# Nanobody mutants against the response regulator transcription factor from *Clostridium porci*

Target, a response regulator transcription factor from *Clostridium porci* (possibly a single domain of it): MRVKNEIVISIPGLDMYPERRKIFCNGQKIFLTVKEYELLYLLSANPGKVMTYEQMYENVWKDYAQNIRNSTISYHVNNLKKKISFVLPAALFEIRCVREVGYCLEVNSK

Starting nanobody, numbered sequentially along the chain: QVQLVESGGGLVQAEGSLRLSCLVSGDTSGALSMGWYRQAPGKQREFVARIDSNGLPDYADSVRGRFTISKDNSKKTLYLQMGSLQPEDTAVYYCRLLATRAYWGQGTQVTVSS

Predicted complex (target, then binder):
């Protein structure tokens, strides 16, 4: 059996396997919608960087013309945060809204 | 600042193959992704393929399984290998780099004849 080299995004408590669209929180597989998964991947692949609404539109909705409203992004981010909080109530990272700019995933150690 | 130059377009018969290239020059600091868009006459420019900074590709459903995006960092070149080409793939193909701002190439014509 051939061992496959695979892209893995890891932050404390969270492992993502984007080629398979799988995510594990503390080894427990969780399920996200397509949009929730893609938003989390973008944020977790760029920790500490503010992802603007425009970058999120293009990367997740493939919408460079910005036909997607910011409230649509906020809806999916909030649902994704609820799902993660259920499994990881003491997570060492947070997804922070940067008012009128976008979102940032920050890894904390406090 | 950033310049993108596409090449490899041309005329090909249906079921044929082409490889597009996009040579990248200039300051690519902070690039999130590189990709290909296309625009057929009378239609809006549409997403074709993207590869991000981790090497993860994504494709439009209409080309998934037929097209392959790749990049060679040492040559600063983005590729689009297009197989099983159909007349519906006829368009101008544009290279795009997404960073803090976005950049477009000038485009290369692909024409697929039946």
């Amino acid at each position: 059996m051939r061992v496959k080299n695979e892209i893995v995004i890891s932050i404390p408590g969270l492992d993502m396997y984007p080629e398979r669209r799988k995510i594990f929180c503390n080894g427990q597989k969780i399920f996200l919608t397509v949009k929730e998964y893609e938003l989390l991947y973008l944020l977790s692949a760029n920790p500490g960087k503010v992802m603007t609404y425009e970058q999120m539109y293009e990367n997740v909705w493939k919408d460079y013309a910005q036909n997607i409203r910011n409230s649509t992004i906020s809806y999916h981010v909030n649902n994704l945060k609820k799902k993660i909080s259920f499994v990881l109530p003491a997570a060492l990272f947070e997804i922070r809204c940067v008012r009128e700019v976008g979102y940032c995933l920050e890894v904390n150690s406090k | 600042q950033v310049q993108l130059v596409e090449s490899g377009g041309g005329l090909v018969q249906a079921e044929g193959s082409l490889r597009l290239s996009c040579l990248v020059s200039g300051d690519t600091s902070g690039a999130l992704s590189m990709g290909w868009y296309r625009q057929a006459p009378g239609k809006q420019r549409e997403f074709v393929a993207r590869i991000d900074s981790n090497g993860l590709p994504d494709y439009a459903d209409s080309v998934r399984g037929r097209f392959t995006i790749s990049k060679d960092n040492s040559k600063k070149t983005l590729y689009l290998q297009m197989g099983s080409l159909q007349p519906e793939d006829t368009a101008v193909y544009y290279c795009r780099l997404l960073a803090t701002r976005a950049y477009w190439g000038q485009g290369t014509q692909v024409t697929v004849s039946s």

Every structure and binding effect described here is computed, and nothing has been measured.

## 1. G55I + R96H

This mutant joins a CDR2 replacement, G55I, to a CDR3 replacement, R96H, and the result is a large predicted loss. In the reference, which is the starting nanobody, G55 only grazes target I7. R96 does more: it packs against E58, on a target helix, and forms a salt bridge with it. The mutant's interface cannot be modelled with confidence, so its new contacts are unknown. Histidine is mostly neutral near physiological pH, so a weakened charge pairing with E58 may contribute, but the two replacements cannot be separated. The reference stays.

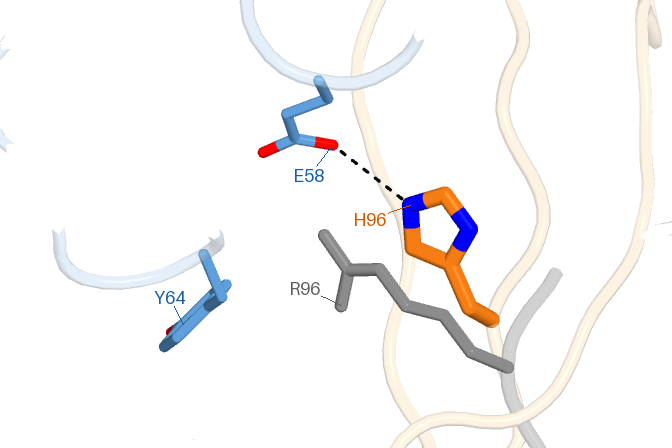
Close-up of R96H with target residues E58 and Y64; the old side chain is gray, the new one orange and the target's residues blue. The close-ups each come from a single predicted structure, whose polar contacts are dashed; the text follows the consensus of the predictions, so the two can differ.

## 2. G55S + L98M

Here G55S in CDR2 is paired with L98M in CDR3, for a predicted loss, though not a large one. In the reference, L98 lies against target E58, while G55 has only its marginal touch on I7. No reliable placement emerges for either new side chain. Both replacements are modest in size and chemistry, and the known contacts do not say which one matters. The starting nanobody remains the reference.

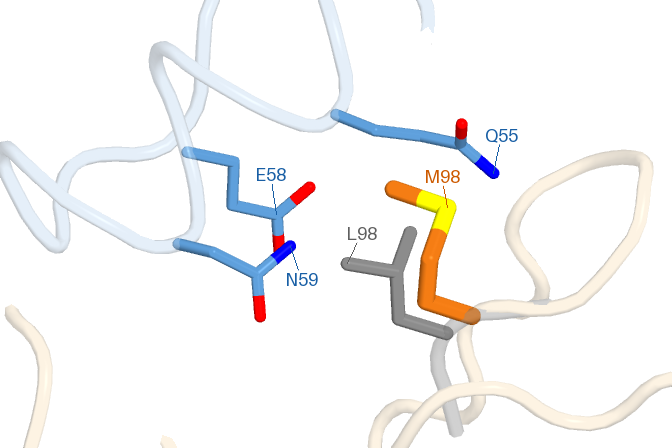
Close-up of L98M with target residues Q55, E58 and N59.

## 3. D52L + P57L

Both replacements in this mutant fall in CDR2 and both introduce leucine; together they bring a large predicted loss. D52 hydrogen-bonds to target Y41, a helix residue, and also packs on it. P57 has no steady contact with the target. The mutant's pose is too uncertain to show what replaces these contacts. Leucine's side chain cannot hydrogen-bond, so losing the polar link to Y41 is a plausible cause, although P57L came along with it. The reference is unchanged.

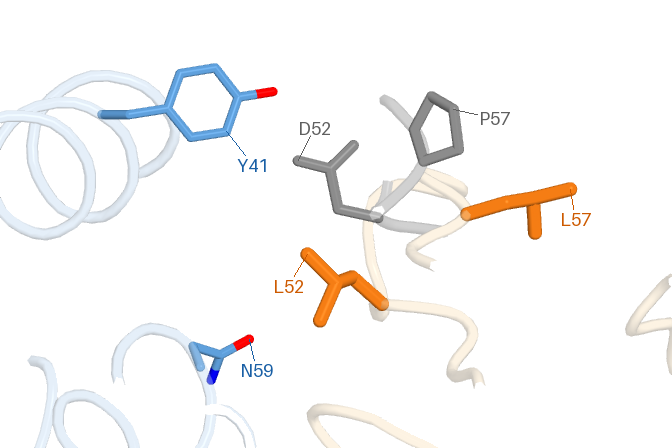
Close-up of D52L and P57L with target residues Y41 and N59.

## 4. G55Y

G55Y puts a large aromatic side chain in CDR2 where the reference has none, and a large loss is predicted. Glycine at this position barely reaches I7, in a target loop, so little direct contact was at stake. The mutant has no trustworthy model of its interface. Since this is a single replacement, the loss belongs to it, and the likeliest reason is bulk: tyrosine may not fit where glycine did. The reference stays as it was.

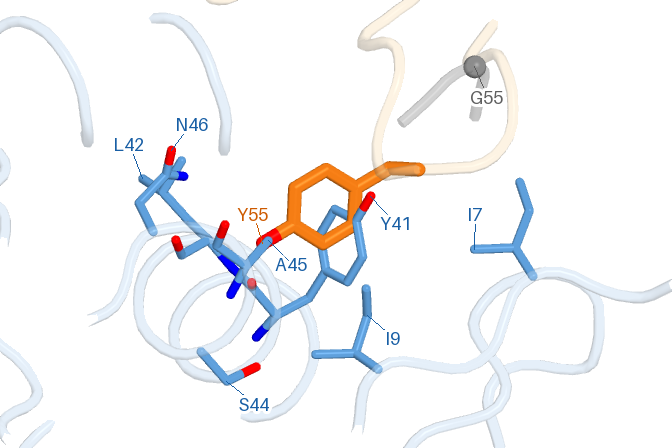
Close-up of G55Y, laid onto the earlier design's pose, with target residues I7, I9, Y41, L42, S44, A45 and N46.

## 5. R96Y + L98D

Two CDR3 positions change in this mutant, R96Y and L98D, and the predicted loss is large. Both reference residues meet target E58: R96 through packing and a salt bridge, L98 through packing alone. The new arrangement is not confidently modelled. On charge alone the result is unsurprising, because the mutant removes a positive group and adds a negative one near a glutamate, which probably repels it. How the loss divides between the two replacements is unknown. The reference is kept.

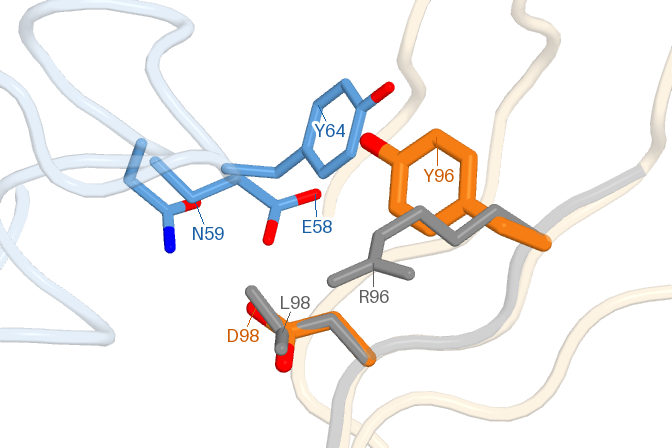
Close-up of L98D and R96Y, laid onto the earlier design's pose, with target residues E58, N59 and Y64.

## 6. R96K

R96K exchanges one positively charged CDR3 side chain for another, and it brings a predicted gain. K96 keeps the salt bridge with target E58 but gives up the packing that arginine had there. Nearby, the side chain of R50 gains a hydrogen bond to target N59 and loses the one to the backbone of E58, while Y37 loses its hydrogen bond to E58. Retaining the positive charge probably matters, but this mixed exchange of contacts does not explain why lysine should beat arginine. The mutant becomes the new reference, so K96 is carried forward.

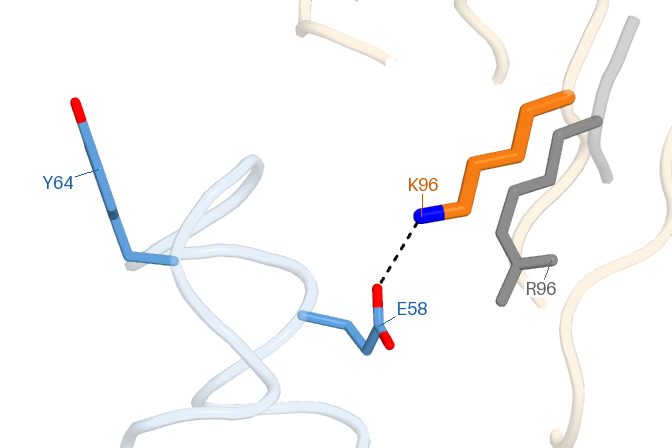
Close-up of R96K with target residues E58 and Y64.

## 7. L32F

In CDR1, L32F swaps an aliphatic side chain for a larger aromatic one, at the cost of a large predicted loss. In the reference, L32 packs on M51, in a target loop, and on Q55, in a helix. Where phenylalanine would settle is not confidently modelled. Both residues are hydrophobic, so polarity is not the issue; the extra size may be what this spot does not accommodate. The reference, with K96, stands.

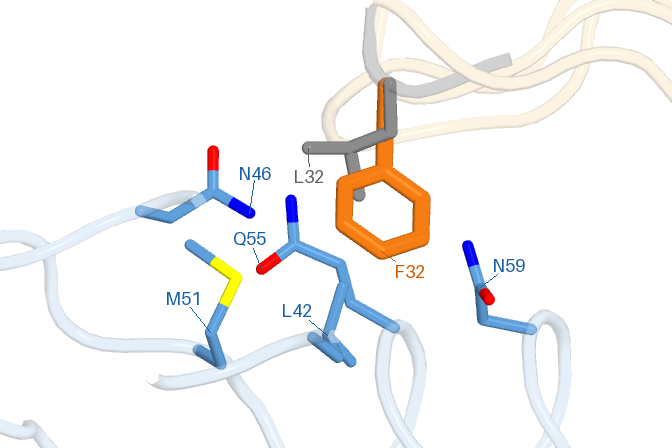
Close-up of L32F, laid onto the earlier design's pose, with target residues L42, N46, M51, Q55 and N59.

## 8. D58N

D58N keeps the CDR2 side chain at nearly the same size but removes its negative charge, and the predicted loss is large. D58 forms a salt bridge with target K62, in a loop, although it also sits near E38, whose like charge should work against it. The mutant's interface is not resolved with confidence. As the shape hardly changes, the missing charge opposite K62 is the natural suspect. The reference is not replaced.

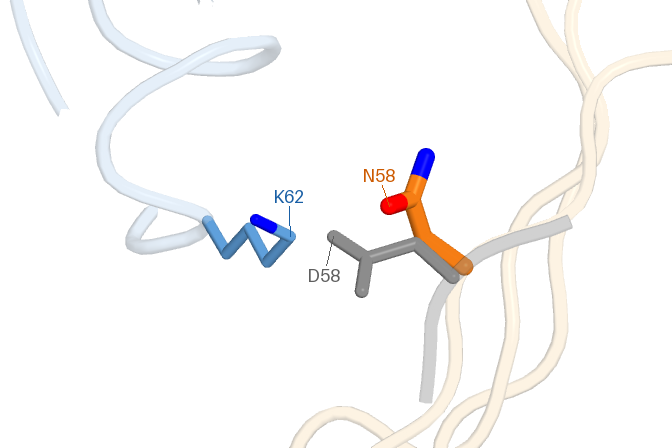
Close-up of D58N with target residue K62.

## 9. G55N

G55N brings a small polar side chain to the CDR2 position beside target I7, and the predicted binding is essentially unchanged. Glycine's faint touch on I7 disappears, and asparagine makes no steady contact in its place. That fits the neutral outcome: little was there to lose, and nothing is gained. Asparagine is also much smaller than tyrosine, which may be why it is tolerated here. With no improvement, the reference keeps G55.

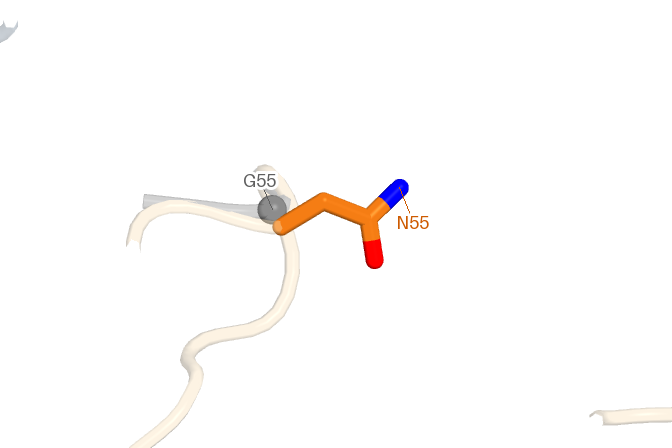
Close-up of G55N, with no target residue close enough to be drawn.

## 10. D52M

This mutant carries D52M alone, a flexible hydrophobic side chain in place of a charged one in CDR2, and it suffers a large predicted loss. The reference aspartate both hydrogen-bonds to and packs on target Y41. What methionine does there is unclear, as the pose is not reliable. Methionine might still offer packing but is a poor substitute for a hydrogen-bonding carboxylate, so the lost polar link to Y41 is the probable reason. D52 remains in the reference.

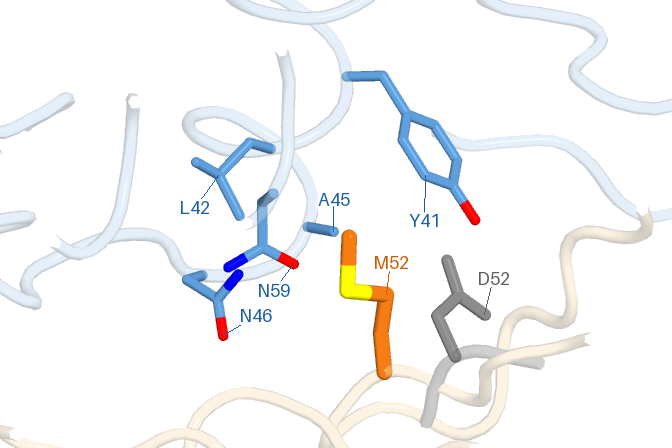
Close-up of D52M with target residues Y41, L42, A45, N46 and N59.

## 11. L56K

L56K sets a long, charged side chain at a hydrophobic CDR2 position, and the result is a large predicted loss. L56 packs on a cluster of target residues: I7, P18 and E19 in loops, and Y41 in a helix. The mutant offers no confident view of lysine among them. Much of this surface is nonpolar, and burying a charge against it is likely to be costly, even with E19 nearby. The reference keeps leucine.

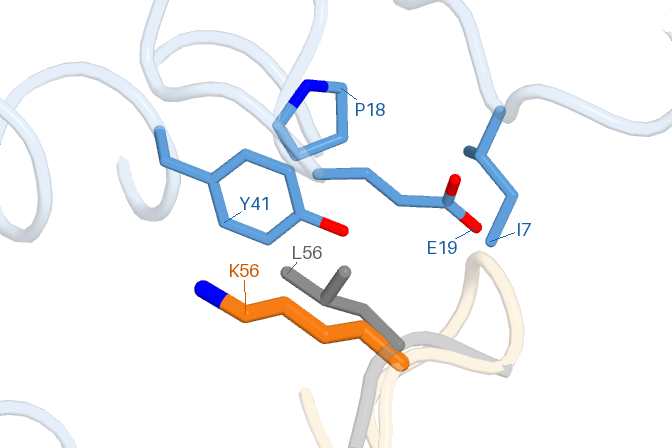
Close-up of L56K with target residues I7, P18, E19 and Y41.

## 12. L56Q

At the same CDR2 position, L56Q introduces a polar but uncharged side chain. Again the predicted loss is large. The contacts at stake are those leucine makes with target I7, P18, E19 and Y41, and the replacement's own contacts cannot be modelled reliably. Glutamine carries no charge, so polarity by itself may be enough to spoil this mostly greasy contact. The reference is retained.

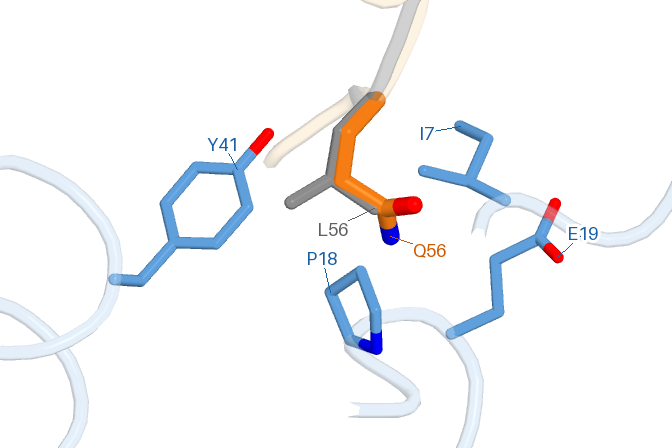
Close-up of L56Q, laid onto the earlier design's pose, with target residues I7, P18, E19 and Y41.

## 13. D58M

D58M replaces the CDR2 aspartate with a longer, uncharged side chain, and a loss is predicted, short of a large one. This time the interface is resolved: methionine packs on target K62, but the salt bridge that D58 made with the same lysine is gone. The awkward closeness of two negative charges, D58 and target E38, goes too. Packing on K62 apparently does not make up for the lost charge pairing. The reference still holds D58.

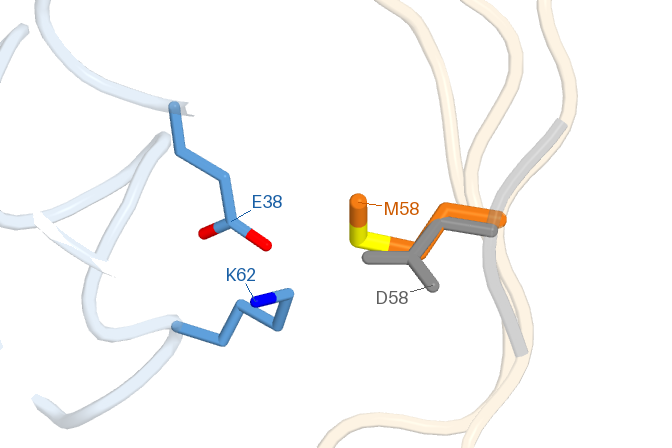
Close-up of D58M with target residues E38 and K62.

## 14. N54G + L56P

Two CDR2 replacements, N54G and L56P, come together here, with a large predicted loss. N54 hydrogen-bonds to target Y41, while L56 packs on I7, P18, E19 and Y41. The mutant's binding pose is not dependable. Glycine has no side chain to hydrogen-bond with and proline is smaller than leucine, so both contacts with the target may suffer, but their shares cannot be told apart. The reference does not change.

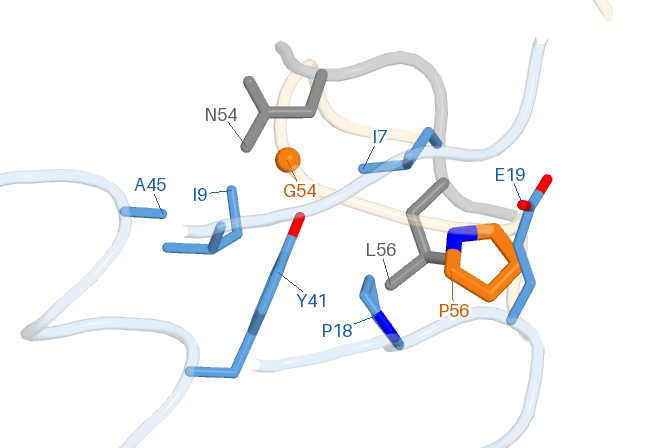
Close-up of N54G and L56P, laid onto the earlier design's pose, with target residues I7, I9, P18, E19, Y41 and A45.

## 15. D58A

D58A trims the CDR2 aspartate to a methyl group, and the predicted loss is large. The reference side chain pairs with target K62 in a salt bridge, with E38 close by as an unfavorable neighbor. No confident interface is available for the mutant. Alanine can neither carry the charge nor reach as far, so the absent salt bridge is the likely reason. D58 stays in the reference.

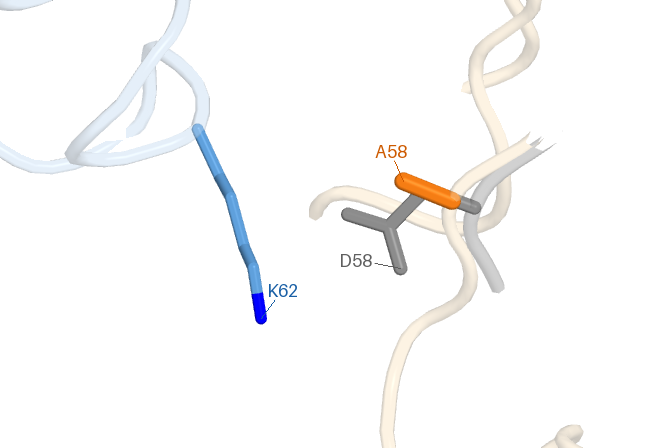
Close-up of D58A with target residue K62.

## 16. S33F + M34V

This mutant changes two neighbors in CDR1, S33F and M34V, and shows a predicted gain. S33 barely meets target N59 in the reference, whereas F33 packs on this helix residue. Position 34 has no steady target contact before or after. The larger aromatic surface at 33 probably helps, though M34V was not tested alone and its part remains open. The mutant becomes the reference, which now carries F33, V34 and K96.

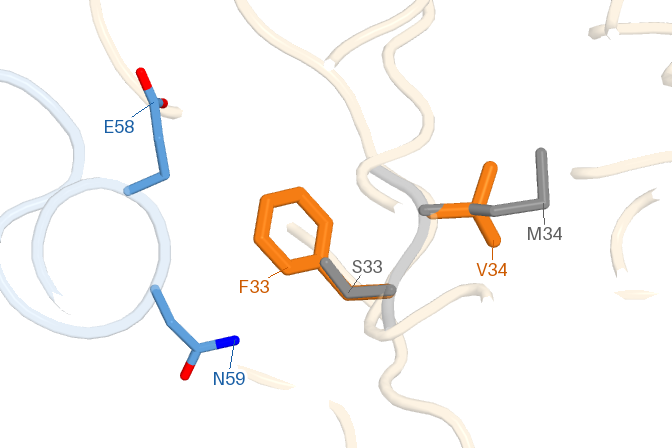
Close-up of S33F and M34V with target residues E58 and N59.

## 17. P57L

P57L, a single replacement in CDR2, yields a predicted gain. Neither proline nor leucine makes steady contact with the target, so the interface does not explain the improvement. An indirect effect on the loop is possible, since proline restricts the backbone and leucine does not, but that is only a guess. The reference now includes L57 alongside F33, V34 and K96.

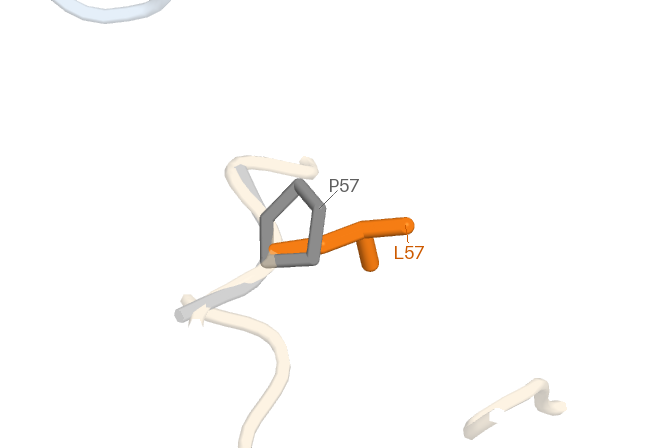
Close-up of P57L, with no target residue close enough to be drawn.

## 18. L32S + A99T

L32S in CDR1 is combined with A99T in CDR3, and a large loss is predicted. L32 packs on target M51 and Q55; serine only skims these two and N59. At position 99, the binder's backbone hydrogen bond to Q55 survives the replacement. The thinner contact from a small, polar serine is therefore the more visible deficit, though a cost from A99T cannot be excluded. The reference is unaltered.

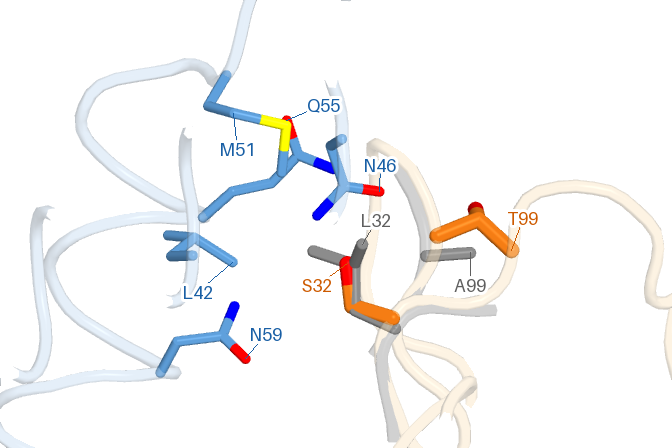
Close-up of L32S and A99T with target residues L42, N46, M51, Q55 and N59.

## 19. L32F + L98V

L32F in CDR1 and L98V in CDR3 together produce a large predicted loss. F32 still packs on target M51 and Q55, as leucine does, but V98 has only slight contact with E58 and N59, where L98 packs on E58. Y37 gains a hydrogen bond to the backbone of K62. Valine's shorter side chain may account for the weaker touch on E58, yet the loss cannot be assigned to either replacement. The reference keeps L32 and L98.

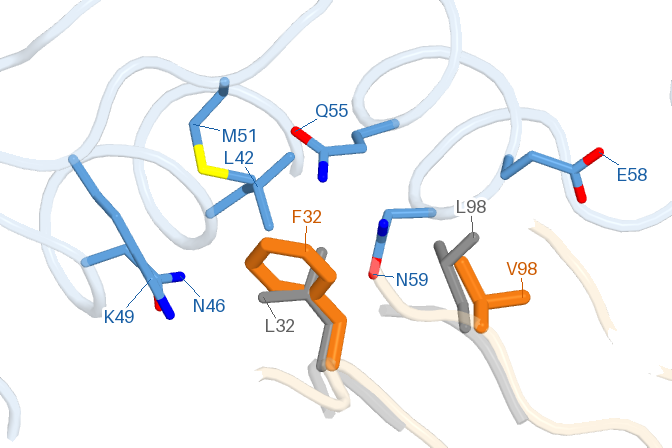
Close-up of L32F and L98V with target residues L42, N46, K49, M51, Q55, E58 and N59.

## The overall best

The best design is the mutant from section 17, which carries S33F, M34V, P57L and R96K. Its predicted improvement over the starting nanobody is large, and its interface is confidently modelled. In it, K96 forms salt bridges with both E58 and D63 of the target.

Final nanobody: QVQLVESGGGLVQAEGSLRLSCLVSGDTSGALFVGWYRQAPGKQREFVARIDSNGLLDYADSVRGRFTISKDNSKKTLYLQMGSLQPEDTAVYYCKLLATRAYWGQGTQVTVSS

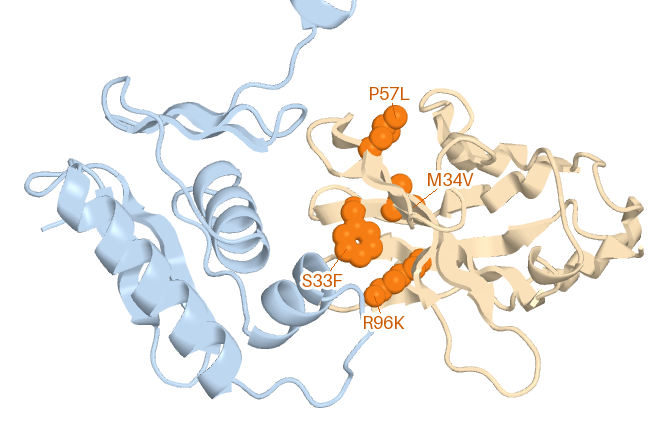
The whole final complex, with the target pale blue, the binder pale orange and the side chains that differ from the start shown as orange spheres.

## What this target wants from a binder

The predictions favor a negatively charged CDR2 side chain at position 58, opposite target K62: asparagine, alanine and methionine all lose there. Position 52 favors aspartate, which hydrogen-bonds to Y41. Methionine alone fails, and leucine fails in company with P57L, a replacement that later helps by itself in a different background.

Position 56 calls for a hydrophobic side chain against I7, P18, E19 and Y41; lysine and glutamine are both to be avoided. Position 55 is best kept small: asparagine is neutral and tyrosine is costly, while isoleucine and serine were tried only with other changes. N54 also bonds to Y41, but its importance was never isolated.

In CDR1, position 32 favors leucine against M51 and Q55. Phenylalanine loses on its own, and serine loses alongside A99T. An aromatic residue at 33, packing on N59, looks favorable, with the caveat that M34V arrived with it.

In CDR3, position 96 suits a positive charge facing E58, with lysine predicted to be better than arginine; histidine and tyrosine appeared only in losing pairs. Leucine at 98 is the prudent choice, since methionine, aspartate and valine all accompany losses, though never alone. Leucine at 57 is favored too, for reasons the contacts do not reveal.